# Substitutions in a nanobody against a TetR family regulator

The surface covered by this nanobody was a largely helical patch on a TetR family transcriptional regulator from Bacillota, where aromatic and other nonpolar side chains lay among charged ones. All structures and binding outcomes here were predicted by computation, and none was measured.

Target sequence: MDNYNKNYKDIILSEAKDIAMKQGISNINIRAVAKSSGIAVGTVYNYFPSKADLLVAVIEEFWEGAFANVDWKSFSYRSFYDNLKEIYSILYHYLHKFKENWLEQLSLLKTQEKILGKQRQNKYFEKISFRIKTLIDMDNDLKGYPWSEEFSKEKMAQFIFENMLTMLRKEEEDISFFITILKKIMSN

Starting nanobody: EVKLVESGGGLVQPGGSLRLSCAASGFPFDIFYMGWYRQTPGKQRDLVADISFFGRTNYGDSVKGRFTISRDNTKNTVYLQMNSLKPEDTAVYYCAASGRKSWSDAYWGQGTQVTVSS

Here is the predicted structure of the unmutated complex.
């Protein structure tokens, strides 16, 4: 890391993410991050007053990073199903940087940290589900689909995302069958 | 057509406050990164603040603690609350929108002048 371009919060988060990637999220702590970053422990505490604050920030950094290379502009020109395939491919390849681990790592934490970590991750999950709904809204064919209170875009987006997480946990790269099912369900 | 229209600039005394607004249209606002940059004559545009579609914010070091970026997805508008203004904050402030985390292909507004002078 180049000392001339200091952004201590970003440096701390980058080092914490690296620890999570290589050693697991349970190995993140203030002293380990201070040592690996070369930043004084007191300075790390100024940004992250507790291990829990650092953990929550790492979960945020993880999910922000997952979509860092997405060009959302391009999604305006493609079908919902092509967009969904792209999102899945991006998540699939991103998670392989943290192989075997991210989607299961929170369940390995101590009770208090697990609760806080899952709460923060669930906020991101809600936002991702909402973004899938936005992609449904953008698709001209799906605008004409007879959505209802019982079969809503919101429920469908949540269903899609939950199934994507299941397929990601199973390390399934090809989701063609799932896409075929969605087309059958949302066809006129 | 993408449009970014800034408002709220003006002349203010040191220590004063201003709130900038940027009304956006022509792109899916909810999934775009939004930001504020500023430029003084003869210099490159400097990051003031940005906000992700998840709502995560980032600030330039010189404005941290004094400025707050926010977004209202129902109005397709991004705001910059600027408190404790200093003469060094004098610049043209630009609204920016990007479909990705990088700003290299961002859409830019026309800019609004902020002048901090006694």

Residues were numbered sequentially along each chain, without an antibody numbering scheme. Each candidate was made from, and compared with, the working design, meaning the best-ranked nanobody up to that point.

## Phenylalanine 53 to asparagine

In the binder's CDR2 loop, Phe53 rested against target Phe67, Trp72 and Arg131, with a backbone hydrogen bond to the arginine. Carrying asparagine here, the binder was predicted to attach less firmly.

The candidate could not be placed reliably on the target. A small polar amide was probably a poor match for these aromatic neighbors, and Phe53 stayed.

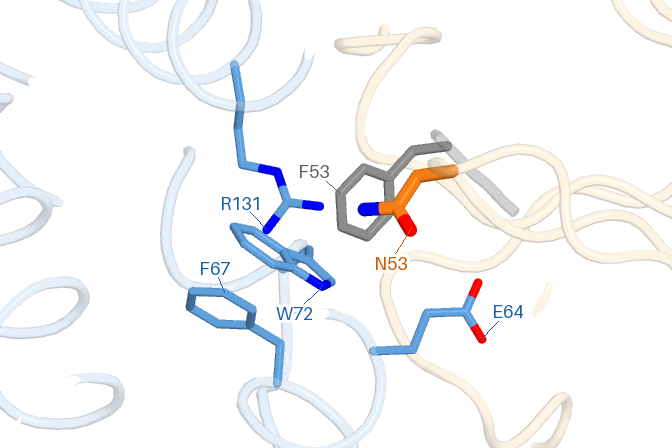
Phenylalanine 53 to asparagine, with the old side chain gray, the new one orange, and target Glu64, Phe67, Trp72 and Arg131 blue. Throughout, dashed lines are the polar contacts of just the one model drawn; only those that persist from model to model count as bonds in the text.

## Aspartate 30 to asparagine and serine 52 to isoleucine

Binder Asp30, in CDR1, made a backbone hydrogen bond to target Arg131, while Ser52, in CDR2, hydrogen-bonded to target Glu64. The computed verdict on replacing both was an impaired binder.

No dependable complex emerged. Isoleucine lacks serine's hydroxyl and may have cost the bond to Glu64, but neither substitution was tested alone.

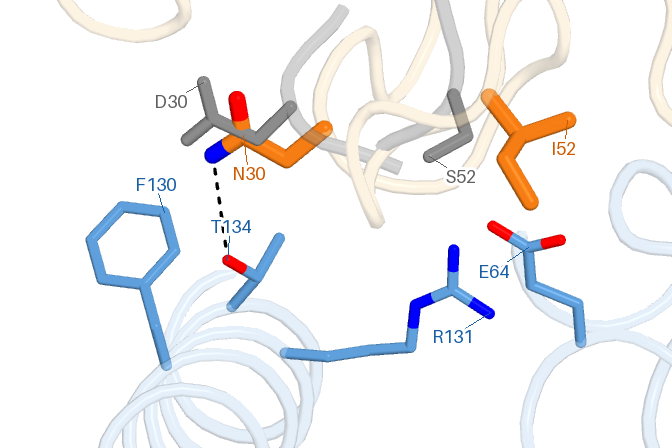
Aspartate 30 to asparagine and serine 52 to isoleucine, with target Glu64, Phe130, Arg131 and Thr134.

## Glycine 99 to leucine and lysine 101 to isoleucine

In CDR3, Gly99 hydrogen-bonded backbone to backbone with target Trp72, and Lys101 touched target Ala68. Built from the working design, this candidate was predicted to be the weaker binder.

Its position on the target was uncertain. A leucine side chain might have crowded the close backbone approach that glycine allowed, although either substitution could have been responsible.

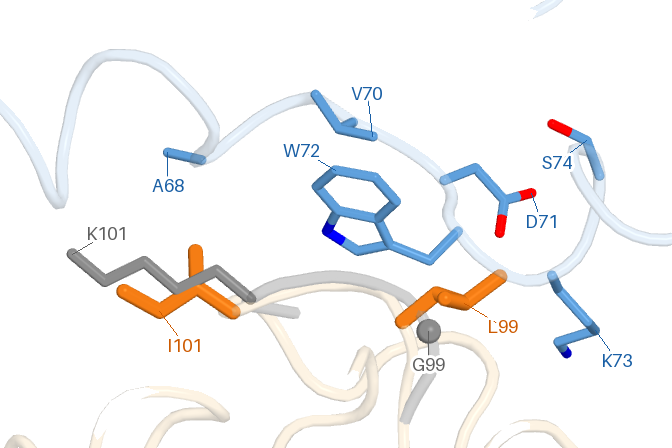
Glycine 99 to leucine and lysine 101 to isoleucine, laid onto the earlier pose beside target Ala68, Asp71, Trp72 and Lys73.

## Isoleucine 31 to leucine

Ile31, in CDR1, lay against target Trp72 and Arg131. Checked in silico, leucine looked like an upgrade.

Leu31 kept both contacts and also reached target Thr134. Leucine is the same size as isoleucine but branches farther from the backbone, which likely gave a better fit. It entered the working design.

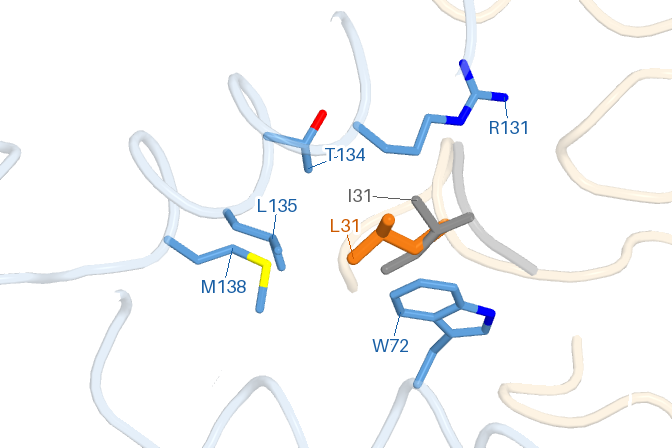
Isoleucine 31 to leucine, with target Trp72, Arg131, Thr134, Leu135 and Met138.

## Aspartate 30 to asparagine and glycine 55 to serine

Binder Asp30 now touched target Phe130 and Thr134, hydrogen-bonding to the threonine as well as to Arg131. Gly55, in CDR2, had no lasting target contact. With these substitutions, the modeled complex seemed more loosely bound.

Asn30 made the same contacts as aspartate, and Ser55 found no steady partner, so the contacts did not explain the decline.

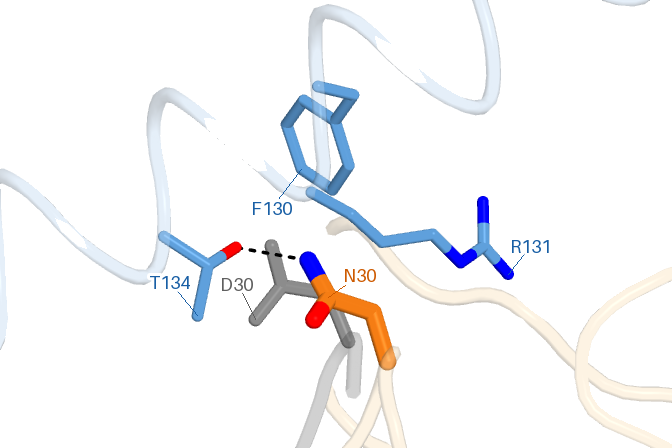
Aspartate 30 to asparagine, with target Phe130, Arg131 and Thr134.

## Aspartate 30 to serine and phenylalanine 53 to leucine

Binder Asp30 engaged target Phe130, Arg131 and Thr134, while binder Phe53 met target Phe67, Trp72 and Arg131. Through this pair of substitutions, predicted affinity rose.

Ser30 kept both hydrogen bonds and the Phe130 contact, but no longer pressed against Thr134. Leu53 retained Trp72 and the backbone bond to Arg131. Elsewhere, binder Asn73 reached target Phe130, and binder Phe54 lost target Tyr124 and Lys127.

These changes, mostly losses, did not account for the gain, though they suggested that a nonpolar residue at position 53 could serve without a ring. Both substitutions were carried forward.

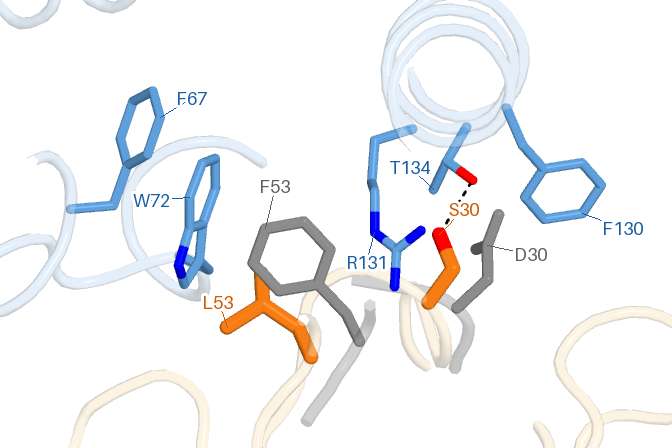
Aspartate 30 to serine and phenylalanine 53 to leucine, with target Phe67, Trp72, Phe130, Arg131 and Thr134.

## Serine 30 to aspartate and tyrosine 107 to histidine

Binder Ser30 touched target Phe130 and hydrogen-bonded to Arg131 and Thr134. Tyr107, in CDR3, leaned on target Lys73. Carrying both substitutions, the binder was expected to attach more firmly.

His107 hydrogen-bonded to Lys73, and the restored Asp30 kept the bonds while shifting its packing from Phe130 to Thr134. Binder Leu31 reached target Met138. Binder Phe54 regained Tyr124 and its backbone bond to Lys127 but left target Trp63, and binder Asn73 left Phe130.

Neutral histidine can accept a hydrogen bond from lysine, which may have helped, but the credit belonged to the pair. This candidate became the working design.

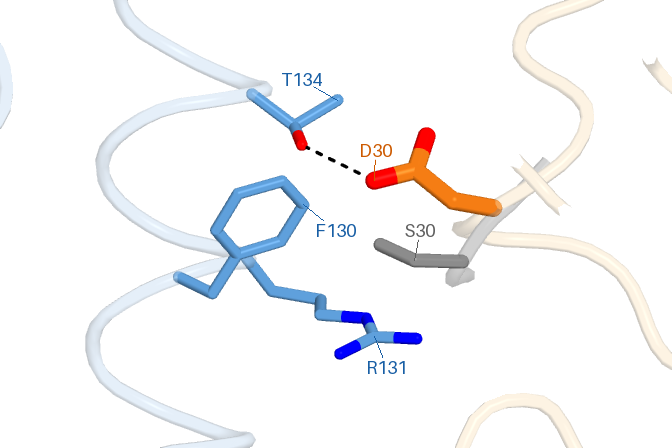
Serine 30 to aspartate, with target Phe130, Arg131 and Thr134.

## Arginine 56 to serine and arginine 100 to lysine

Arg56, in CDR2, lay along target Glu61 and Glu64 and formed a salt bridge with Glu61. Arg100, in CDR3, formed another with target Asp71. The predicted verdict was an impaired binder.

Ser56 touched only Glu64, and Lys100 stayed against Asp71 without bridging to it. Weaker charge pairing was a plausible cause.

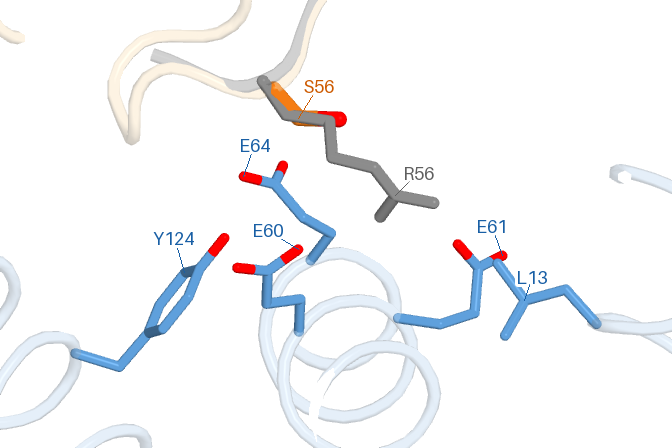
Arginine 56 to serine, with target Glu60, Glu61, Glu64 and Tyr124.

## Arginine 56 to serine

This candidate replaced only binder Arg56, the partner of target Glu61 and Glu64. Compared with the working design, it was predicted to be by far the weaker binder.

Ser56 again lost Glu61, while binder Asp30 gained target Phe130. This acidic patch apparently favored a long, positive side chain. The milder decline of the previous candidate hinted that Lys100 had offset some of the damage, for reasons the contacts did not reveal.

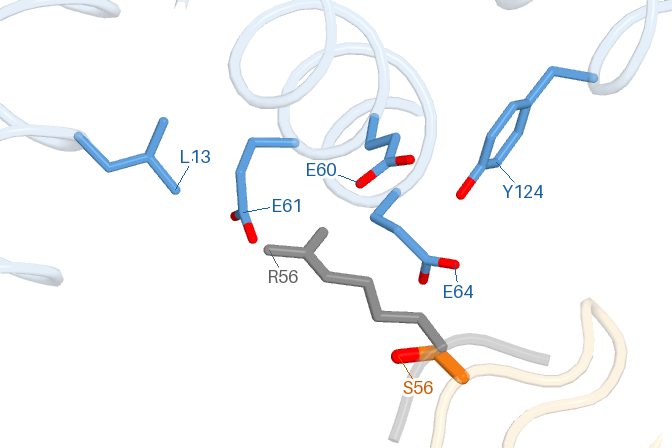
Arginine 56 to serine, with target Leu13, Glu60, Glu61, Glu64 and Tyr124.

## Leucine 31 to phenylalanine and phenylalanine 32 to tyrosine

Binder Leu31 nestled among target Trp72, Arg131, Thr134 and Met138, and its CDR1 neighbor Phe32 touched target Trp72 and Lys73. In silico, enlarging both looked like a downgrade.

Phe31 traded Met138 for target Leu135, Tyr32 kept the same partners, and binder His107 lost its hydrogen bond to Lys73. Extra bulk at either position may have nudged the loops.

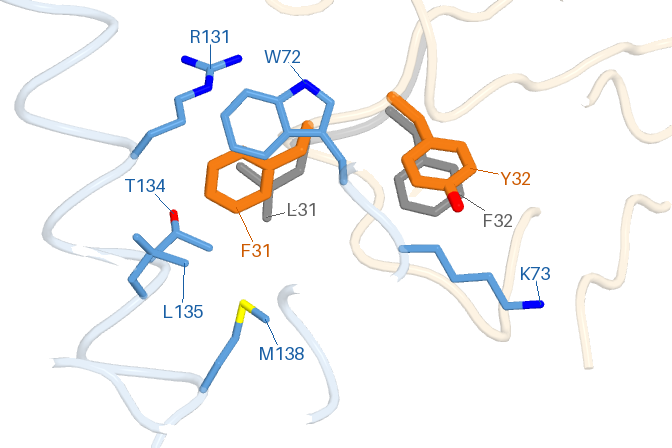
Leucine 31 to phenylalanine and phenylalanine 32 to tyrosine, with target Trp72, Lys73, Leu135 and Met138.

## Phenylalanine 32 to tryptophan

Binder Phe32 sat against target Trp72 and Lys73. With tryptophan in its place, the modeled complex seemed about as tightly bound.

Trp32 kept only Lys73, but target Arg131 gained a salt bridge with binder Asp30 and a contact with binder Phe54. Gains and losses possibly balanced, and the working design kept Phe32.

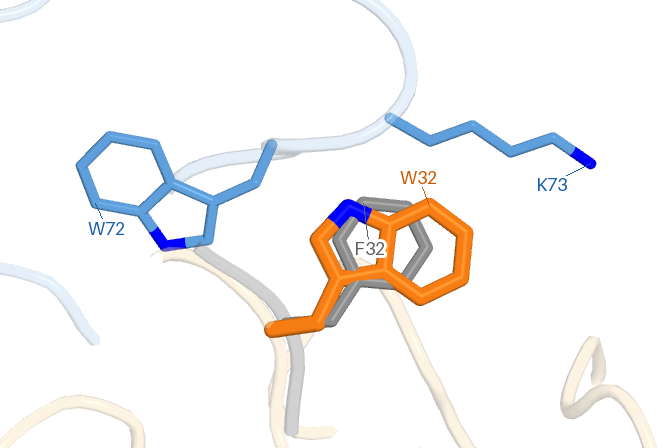
Phenylalanine 32 to tryptophan, with target Trp72 and Lys73.

## Proline 28 to isoleucine and leucine 53 to glutamine

Pro28, in CDR1, touched target Met138. Binder Leu53 met target Trp72 and made a backbone bond to Arg131. Through these substitutions, predicted affinity fell sharply.

Ile28 and Gln53 preserved those contacts, and Gln53 also rested on Arg131. However, binder Leu31 lost target Thr134 and Met138, and binder Arg56 no longer lay snugly against target Glu61. Removing proline's rigidity or setting a polar amide beside Trp72 could have unsettled the wider interface.

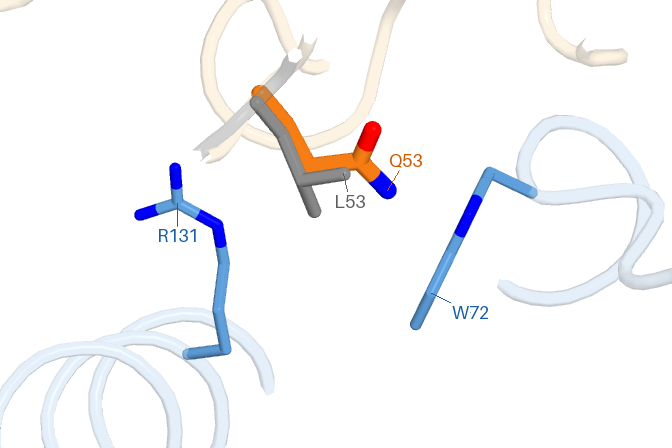
Leucine 53 to glutamine, with target Trp72 and Arg131.

## Leucine 31 to isoleucine and tyrosine 33 to phenylalanine

In CDR1, Leu31 contacted target Trp72, Arg131, Thr134 and Met138, whereas Tyr33 only grazed target Phe67 and Trp72. Carrying both substitutions, the binder was predicted to attach far less firmly.

There was no trustworthy pose to inspect. Isoleucine had already ranked below leucine here and probably contributed, while the cost of removing the tyrosine hydroxyl remained unknown.

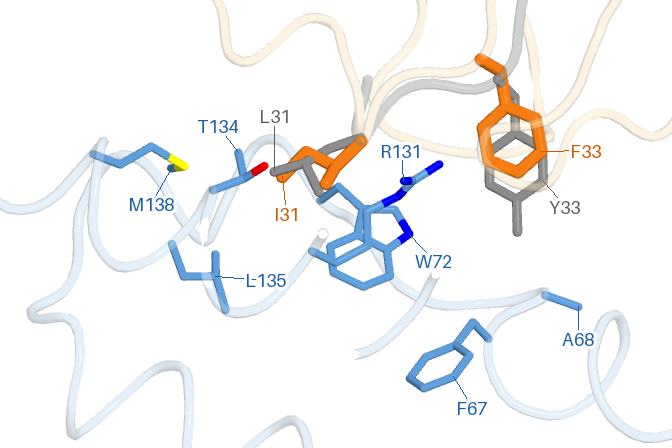
Leucine 31 to isoleucine and tyrosine 33 to phenylalanine, with target Phe67, Trp72, Arg131, Thr134 and Met138.

## Phenylalanine 54 to tyrosine

Phe54, in CDR2, was surrounded by target Glu64, Phe67, Tyr124, Lys127 and Ile128, with a backbone bond to Lys127. The computed verdict on tyrosine was a severely impaired binder.

The candidate found no convincing placement. Since only a hydroxyl had been added, the pocket likely lacked room or a hydrogen-bond partner for it.

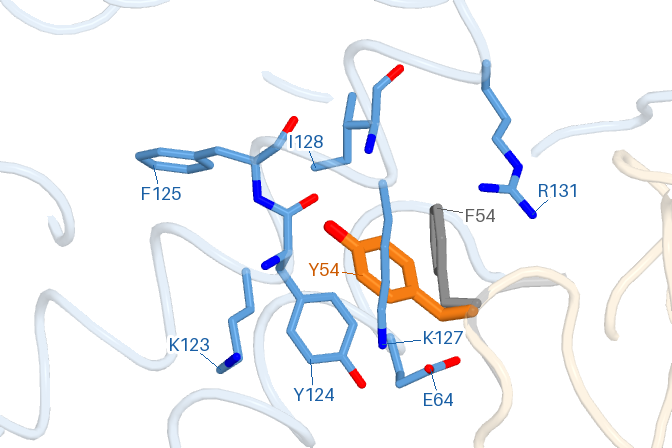
Phenylalanine 54 to tyrosine, laid onto the earlier pose among target Glu64, Tyr124, Lys127 and Ile128.

## Leucine 31 to arginine and lysine 101 to arginine

Binder Leu31 occupied the site formed by target Trp72, Arg131, Thr134 and Met138, and binder Lys101 touched target Ala68. The candidate built with both arginines was predicted to be much the weaker binder.

Its binding geometry was unresolved. A positive charge in a largely nonpolar site beside Arg131 was a likely liability, though position 101 may also have mattered.

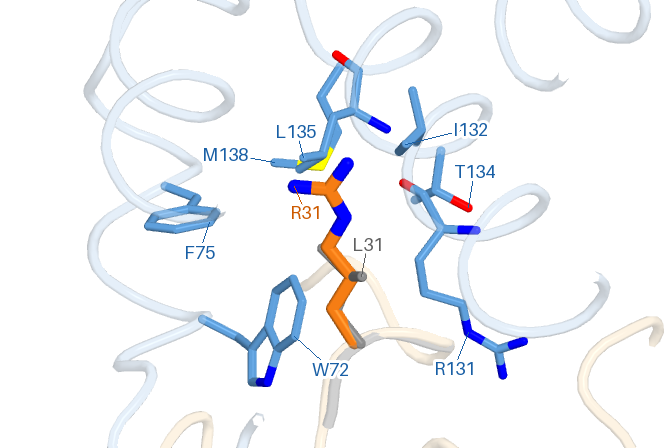
Leucine 31 to arginine, laid onto the earlier pose among target Trp72, Arg131, Thr134, Leu135 and Met138.

## The final design and the target's preferences

The best design combined isoleucine 31 to leucine, phenylalanine 53 to leucine and tyrosine 107 to histidine. Its interface was modeled with confidence, and its predicted binding ranked far above that of the starting nanobody.

Final nanobody: EVKLVESGGGLVQPGGSLRLSCAASGFPFDLFYMGWYRQTPGKQRDLVADISLFGRTNYGDSVKGRFTISRDNTKNTVYLQMNSLKPEDTAVYYCAASGRKSWSDAHWGQGTQVTVSS

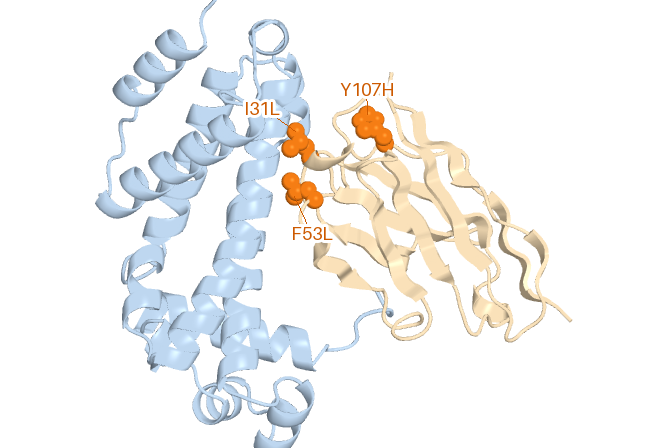
The whole final complex, with the target pale blue, the binder pale orange, and the changed side chains Leu31, Leu53 and His107 as orange spheres.

The predictions favored a closely fitted nonpolar center: binder Leu31 between target Trp72 and the helix bearing Arg131, a hydrophobic residue such as leucine at binder position 53, and Phe54 in the pocket lined by target Phe67, Tyr124 and Ile128. Binder position 32 accepted either phenylalanine or tryptophan.

Around that center, they favored polar partners, most clearly binder Arg56 opposite target Glu61. The best model also paired binder Asp30, Ser52, Gly99 and His107 with target Thr134, Glu64, the Trp72 backbone and Lys73, respectively, although none of these binder positions was tested alone.

The clearest things to avoid, by prediction, were tyrosine at binder position 54, serine at 56, asparagine at 53 and isoleucine at 31. Paired substitutions also cautioned, less conclusively, against bulk or charge at 31, glutamine at 53, and large nonpolar side chains at 52 and 99.